Mutating a minibinder against a Cytophagales response regulatory domain

A proline flanked by aspartates marks the binding site on this target, a response regulatory domain-containing protein from Cytophagales. Its nonpolar ring sits at the start of a helix, and a neighboring target helix completes the site with a mixture of hydrophobic and basic side chains. The binder is a helical minibinder of 69 residues. Every structure and outcome here is computed, and none comes from measurement.

Target sequence: MSSKILIVEDDVVFCKLLTRFLSKNNFEVMDAQNGKDALELMDLNNFGQAILDYRLPDMNGVEILKKLKFKNPETKVLLITRFGDEEVAAEAKSAGADAFIAKPIDPDDLLKIIKSM

Starting binder sequence: MRKLNRGERRREAAKLYRILVEILKRFGLDDDFRRRVSVDDLETLRAMVKFLTKADDDPRRLYERLRGQ

The two are predicted to dock like this:
Amino acid sequence: MSSKILIVEDDVVFCKLLTRFLSKNNFEVMDAQNGKDALELMDLNNFGQAILDYRLPDMNGVEILKKLKFKNPETKVLLITRFGDEEVAAEAKSAGADAFIAKPIDPDDLLKIIKSM
Amino acid sequence: MRKLNRGERRREAAKLYRILVEILKRFGLDDDFRRRVSVDDLETLRAMVKFLTKADDDPRRLYERLRGQ
């Protein structure tokens, strides 16, 4: 079974911190810093989980969420929001997001979500 | 629980910022970090340090490696 996680986050520092953290916690991780690169990875790979930032330089993270769910409805998606952005959370939930977390992200909270999704 | 005043918050943020710059240099990410993270954004700086220290068995060892440079 694939346990691959896709991370899409335009902040390259935070993206690499997430990737390193999850890899050290025994997850197989691939990352992208924009929507185009994420879509290319999705064409070549099957992901059981994804962690998506809502705001990307070239597209909205909800667009990627919808494409992931269309490809495989069982893919579990965690959307990164900003604290207090309830409209984004509602949009993501309506589009099928399985969980959300607000920046700044607590690594213990992140692990709980990833392990329970 | 002791709340930090504004001066204390600035001092703590500056400390974490310097530590993060030194760590991120090893990964070639210090220039990107300076561009993206404010020196006085204590909450973001704390979260980033926590991600790094939670990935290591001994956060004191990580800090000492930095200072030993």
């Amino acid at each position: 079974m694939s346990s691959k996680i896709l991370i899409v986050e335009d902040d390259v520092v935070f993206c690499k911190l997430l990737t390193r953290f999850l890899s050290k916690n025994n997850f197989e991780v691939m990352d992208a810093q924009n929507g185009k690169d994420a879509l290319e990875l999705m064409d070549l790979n099957n992901f059981g989980q994804a962690i998506l930032d809502y705001r990307l330089p070239d597209m909205n993270g909800v667009e990627i969420l919808k494409k992931l769910k269309f490809k495989n409805p069982e893919t579990k998606v965690l959307l990164i929001t900003r604290f207090g952005d309830e409209e984004v959370a509602a949009e993501a939930k309506s589009a099928g997001a399985d969980a959300f977390i607000a920046k700044p992200i607590d690594p213990d909270d992140l692990l709980k979500i990833i392990k329970s999704m | 629980m002791r709340k930090l005043n504004r001066g204390e918050r600035r001092r703590e943020a500056a400390k974490l910022y310097r530590i993060l710059v030194e760590i991120l240099k090893r990964f070639g990410l210090d220039d990107d970090f300076r561009r993206r993270v404010s020196v006085d954004d204590l909450e973001t700086l704390r979260a980033m340090v926590k991600f790094l220290t939670k990935a290591d068995d001994d956060p004191r060892r990580l800090y000492e490696r930095l200072r030993g440079q």

In the starting model, helix 3 of the binder supplies much of the interface. Its residues K50, F51 and K54 gather around that proline, target P107, while M48 and L52 rest against target L17. Helices 1 and 2 of the binder cover target D11, V12, V13 and K16. Each variant is made from the baseline, meaning the best design so far, and is compared with it.

1. Consider A55E. Relative to the baseline, predicted affinity for the target is neither raised nor lowered. Binder A55, in helix 3, lies against target F21, whereas the glutamate finds no lasting partner. Binder K54 also loses its contact with target P107 and its salt bridge to D108, while binder R36 gains a salt bridge to target D11. These changes may roughly offset one another. The starting design remains the baseline.

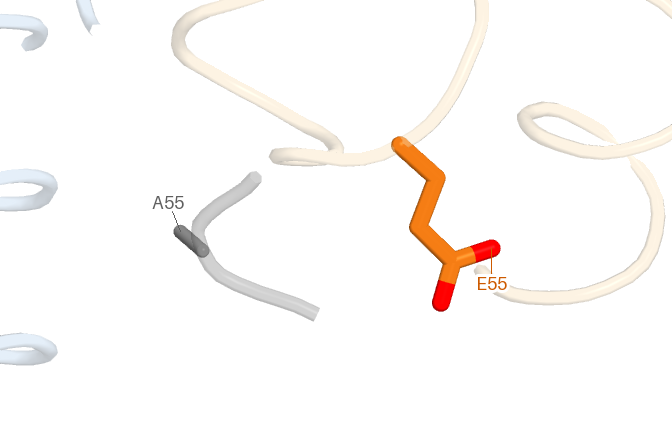
Close-up of A55E with the old binder laid onto the new pose, the old side chain in gray and the new in orange; target residues, otherwise blue, are too distant to be drawn. These views use one predicted model apiece and draw its polar contacts as dashes; a bond that most other predictions lack is treated as absent in the text.

2. When K3P is introduced into the baseline, predicted binding is left essentially unchanged. Position 3 lies in a loop near the binder's N terminus, where neither lysine nor proline keeps in contact with the target. Binder K54 picks up a contact with target F21, to no evident benefit. The loop seems to tolerate proline's restricted backbone, but the mutation is not kept.

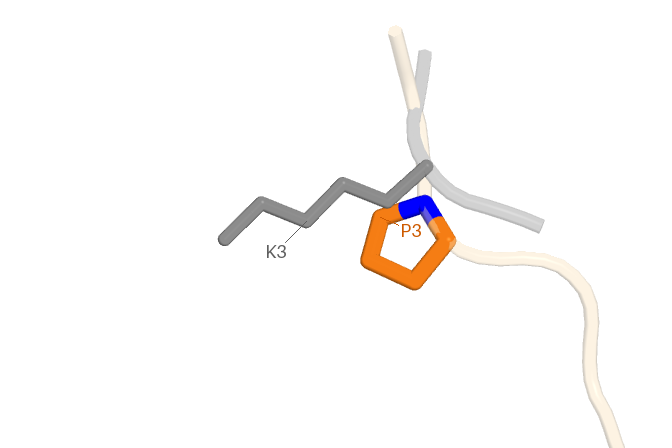
Close-up of K3P, with no target residue near enough to be drawn.

3. For K54L, the prediction is improved binding relative to the baseline. The lysine, in helix 3, lies against target P107 and D108 and forms a salt bridge with the latter. Leucine gives up D108 and nestles against target F21 and P107. A branched hydrocarbon suits these nonpolar rings, and covering them is probably worth more than a charge pair that must compete with water. K54L joins the baseline.

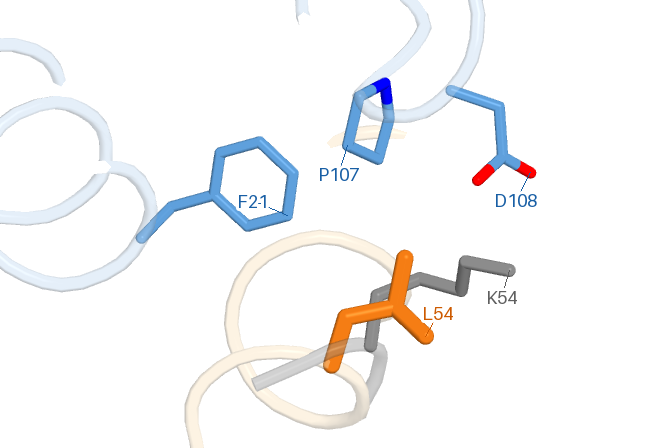
Close-up of K54L with target F21, P107 and D108.

4. Consider F51K. Predicted affinity falls far below that of the baseline. Binder F51 reaches from helix 3 into a hydrophobic pocket formed by target F14, L18, F21, I105, P107 and L110. With lysine there, the binder cannot be placed reliably on the target, so its new contacts are unknown. The likely cost is twofold: the ring no longer fills the pocket, and a charge would have to enter nonpolar surroundings. F51 stays.

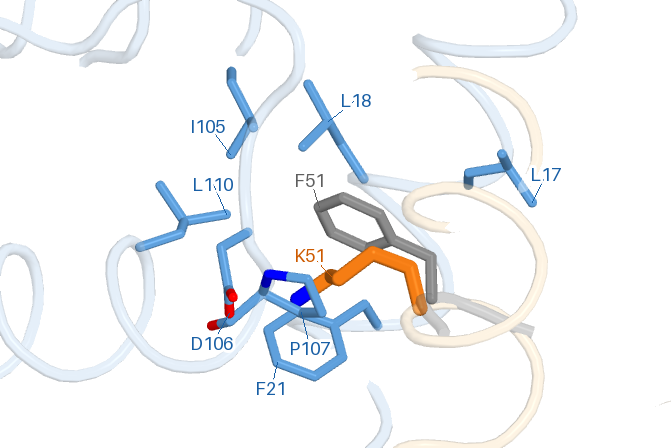
Close-up of F51K, with the variant laid onto the earlier design's pose, among target L17, L18, F21, I105, D106, P107 and L110.

5. When A55R is introduced, modelled binding is weakened. In the current baseline, this helix 3 alanine rests against target K24. Arginine makes no stable contact, and its binder neighbor L54 loses touch with target P107. A long, positive side chain may be unwelcome beside a target lysine, which would fit the earlier tolerance of glutamate, although that was tested before K54L. Alanine is retained.

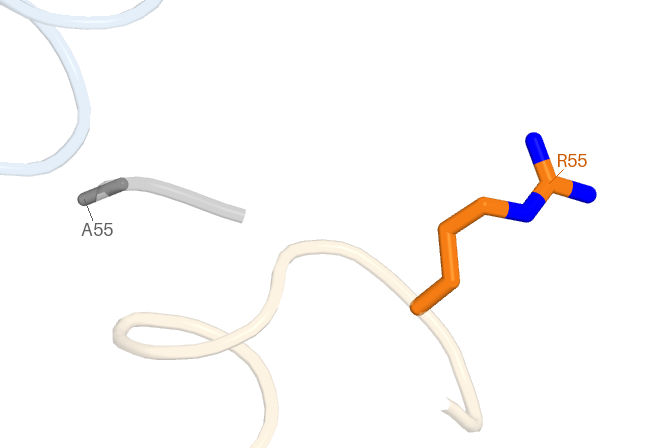
Close-up of A55R with the old binder laid onto the new pose and no target residue within drawing range.

6. For K50I, the prediction is much weaker binding than the baseline. Binder K50, in helix 3, lies across target P107 and now forms salt bridges with D106 and D108. Lysine suits this spot, offering a hydrocarbon stem to the proline and a positive tip to the aspartates. The isoleucine variant yields no trustworthy model of the complex, so blaming the lost charge is an inference. The baseline keeps K50.

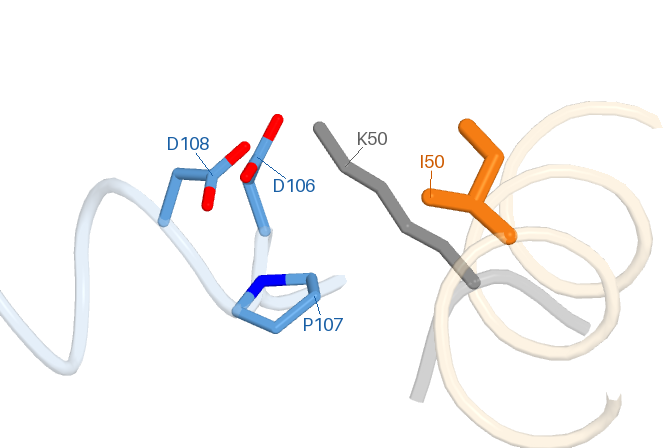
Close-up of K50I, with the variant laid onto the earlier design's pose, beside target D106, P107 and D108.

7. Consider E43F. Relative to the baseline, computed affinity is lowered. The glutamate in helix 3 only grazes target P104, a loop residue, and phenylalanine does no more. The contacts do not explain the loss, though a large hydrophobic ring with little to cover may be poorly placed at the rim of an interface. The mutation is dropped.

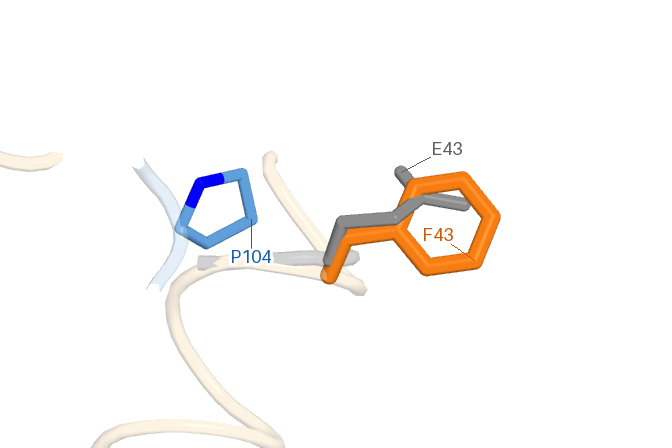
Close-up of E43F with target P104.

8. When F51Y is introduced, predicted binding is greatly weakened. The tyrosine still reaches from helix 3 to target F14, L18, F21, I105 and P107, but the contact with L110 is gone. It forms a hydrogen bond to the backbone of target I105, and binder D57 gains a salt bridge to target R20. New polar contacts need not mean a better design: burying the hydroxyl may cost more in lost water and disturbed fit than the bond repays. Together with F51K, this suggests that the pocket prefers a wholly nonpolar occupant. F51 is kept.

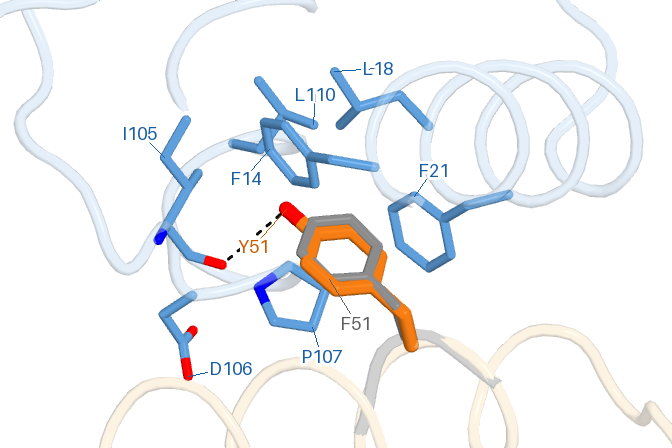
Close-up of F51Y with target F14, L18, F21, I105, D106, P107 and L110.

9. For F27M+E43D, the prediction is stronger binding than the baseline. Binder position 27, in helix 1, just brushes target R20 both before and after the change. Position 43, in helix 3, likewise keeps only a marginal contact with target P104. Methionine is more flexible than phenylalanine, and aspartate is a shorter acid than glutamate, but the contacts reveal no cause for the gain. This variant alone cannot divide the credit, and both mutations enter the baseline.

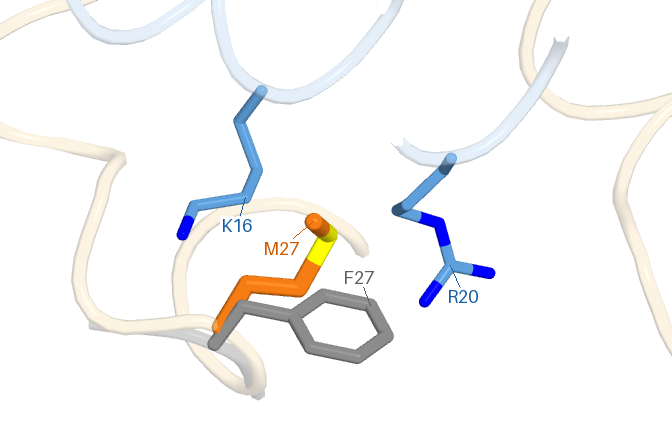
Close-up of F27M with target K16 and R20.

10. Consider P59I. Relative to the baseline, predicted affinity is raised. The proline in helix 4 has no persistent contact with the target, and isoleucine only skims target R20. More happens nearby: binder A55 settles against target F21 and binder D56 forms a salt bridge with target R20, while binder D57 loses one with target K24. Replacing the rigid proline may let the end of helix 3 and the following loop sit more favorably, which would make the benefit largely indirect. P59I is carried forward.

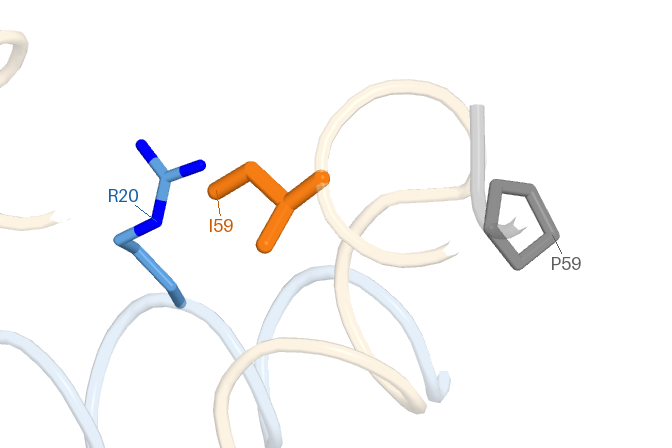
Close-up of P59I with target R20, the old binder laid onto the new pose.

11. When D30E is introduced, computed binding stays about the same. Neither acid engages the target steadily from this position in helix 2. The mutation preserves the charge and adds a methylene group, and the extra reach apparently finds nothing to use. The baseline retains D30.

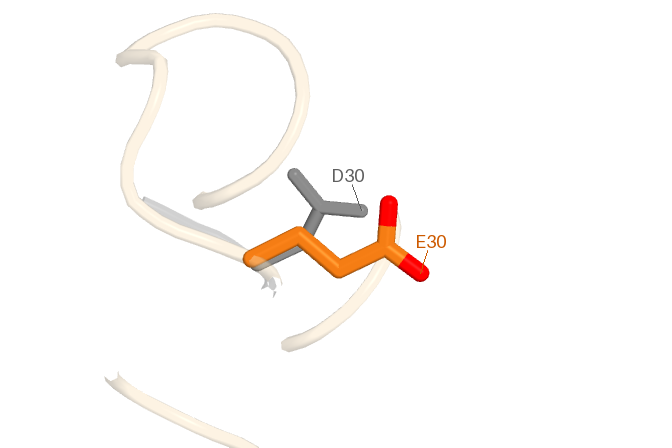
Close-up of D30E, with no target residue close enough to appear.

12. For R67Y, the prediction is essentially no change in binding. Position 67 lies in helix 4, and neither arginine nor tyrosine holds a contact with the target. Trading a positive charge for an aromatic ring is a substantial chemical change, but it probably matters little outside the interface. R67 remains.

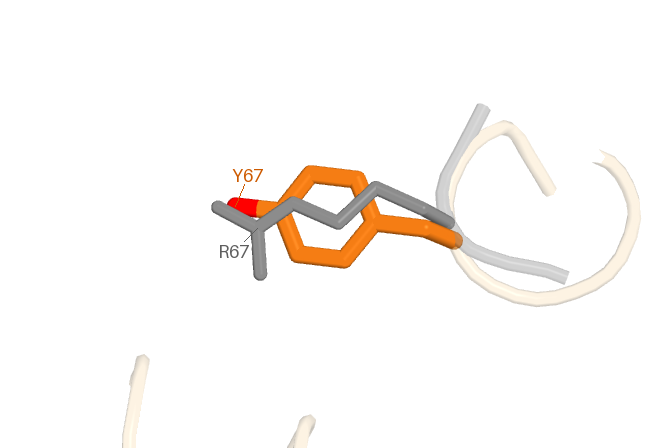
Close-up of R67Y, with no target residue near enough to be shown.

13. Consider D43E. Expected affinity is about level with the baseline. This restores the original helix 3 residue, and either acid makes only glancing contact with target P104. Elsewhere, binder L29 loses its contact with target V12. Since undoing E43D costs so little, F27M probably accounts for the gain in variant 9, with the caveat that the binder now also carries P59I. The baseline keeps D43.

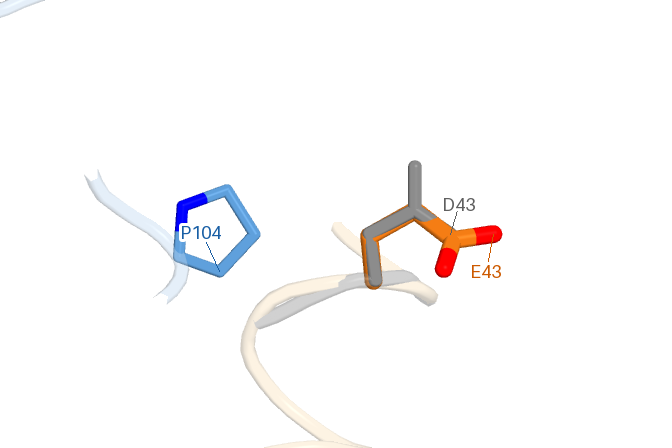
Close-up of D43E with target P104.

14. When G68N is introduced, modelled binding is left much as it was. Neither glycine nor asparagine has a regular target partner from this position at the end of helix 4. The salt bridge between binder R36 and target D11 disappears without a clear penalty, suggesting that it contributes little. The mutation is not adopted.

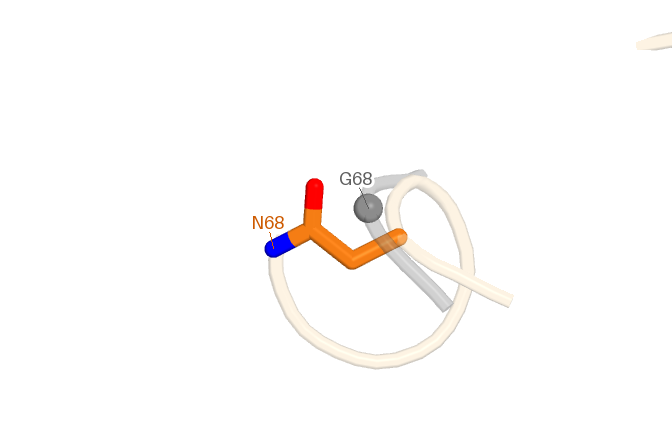
Close-up of G68N, with no target residue close enough to be drawn.

15. For K50L, the prediction is weaker binding than the baseline. Leucine preserves the contact from helix 3 to target P107 but cannot form lysine's salt bridges with D106 and D108. Both nonpolar replacements tried here fare worse, which points to the charge as the important feature. The loss is smaller than with isoleucine, perhaps because leucine fits a helix more readily, although the baselines differ. K50 stays.

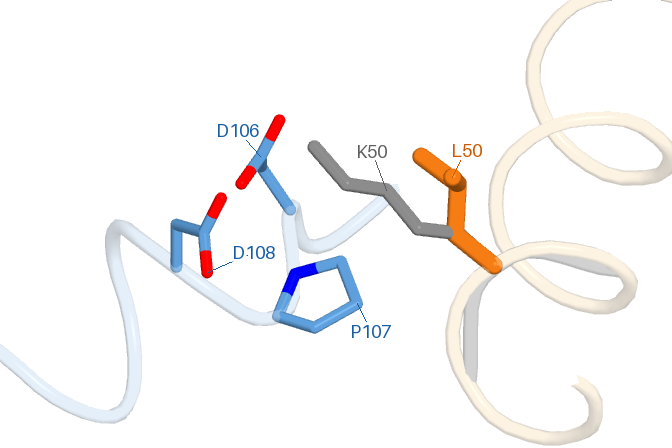
Close-up of K50L with target D106, P107 and D108.

16. Consider I59V. Relative to the baseline, predicted affinity is essentially unmoved. Like isoleucine, valine makes only faint contact with target R20 from helix 4. Binder R36 again loses its salt bridge to target D11 at no apparent cost. The similar results for these side chains fit the idea that removing proline matters more than the exact size of its replacement. I59 is retained.

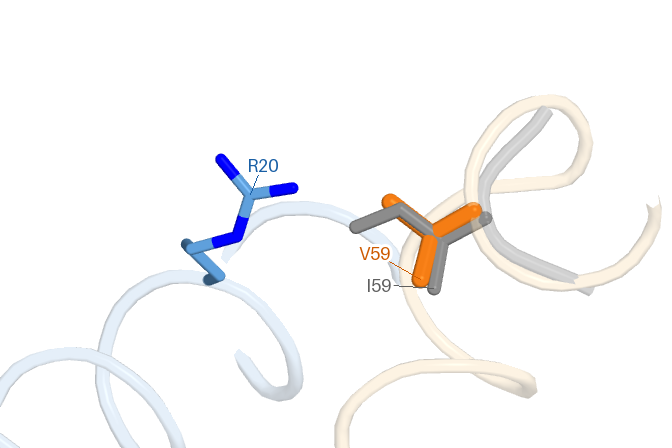
Close-up of I59V with target R20.

The best design overall carries F27M+E43D+K54L+P59I. It is predicted to bind far better than the starting design, and its interface is modelled with confidence.

Final binder sequence: MRKLNRGERRREAAKLYRILVEILKRMGLDDDFRRRVSVDDLDTLRAMVKFLTLADDDIRRLYERLRGQ

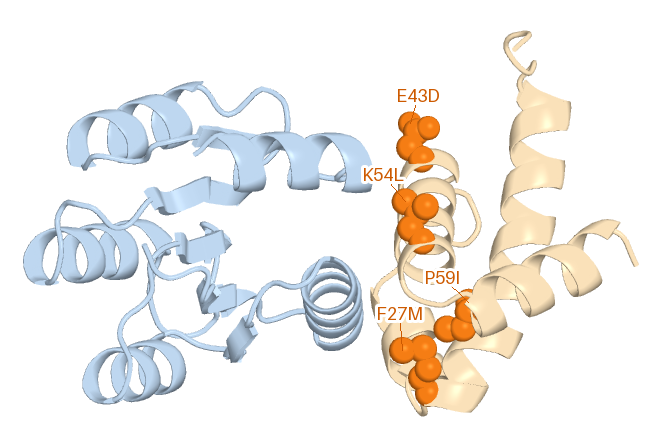
The whole final complex, with the target in pale blue, the binder in pale orange and the side chains that differ from the start as orange spheres.

The predictions favor a binder anchored by helix 3. At binder position 51 they favor phenylalanine, which fills the pocket lined by target F14, L17, L18, F21, I105, P107 and L110. At position 50 they favor lysine, lying over target P107 and pairing with D106 and D108. At position 54, leucine against target F21 and P107 is preferred to lysine. Neighboring lysines can thus have quite different value, and each salt bridge has to be judged against what else its position could reach.

Around this core, binder M48 and L52 cover target L17, and binder L24, L29, D32 and R36 meet the stretch from target D11 to K16, though none of these positions is tested by mutation. Target R20 is met by binder M27, A55 and D56 in the final model. On this side the predictions favor keeping alanine at 55, an aliphatic residue in place of proline at 59 and, probably, methionine at 27. Either acid serves at 43, and the changes tried at 3, 30, 67 and 68 make little difference. The predictions argue against arginine at 55 and phenylalanine at 43, and most strongly against removing the charge at 50 or putting a charged or polar group into the pocket at 51.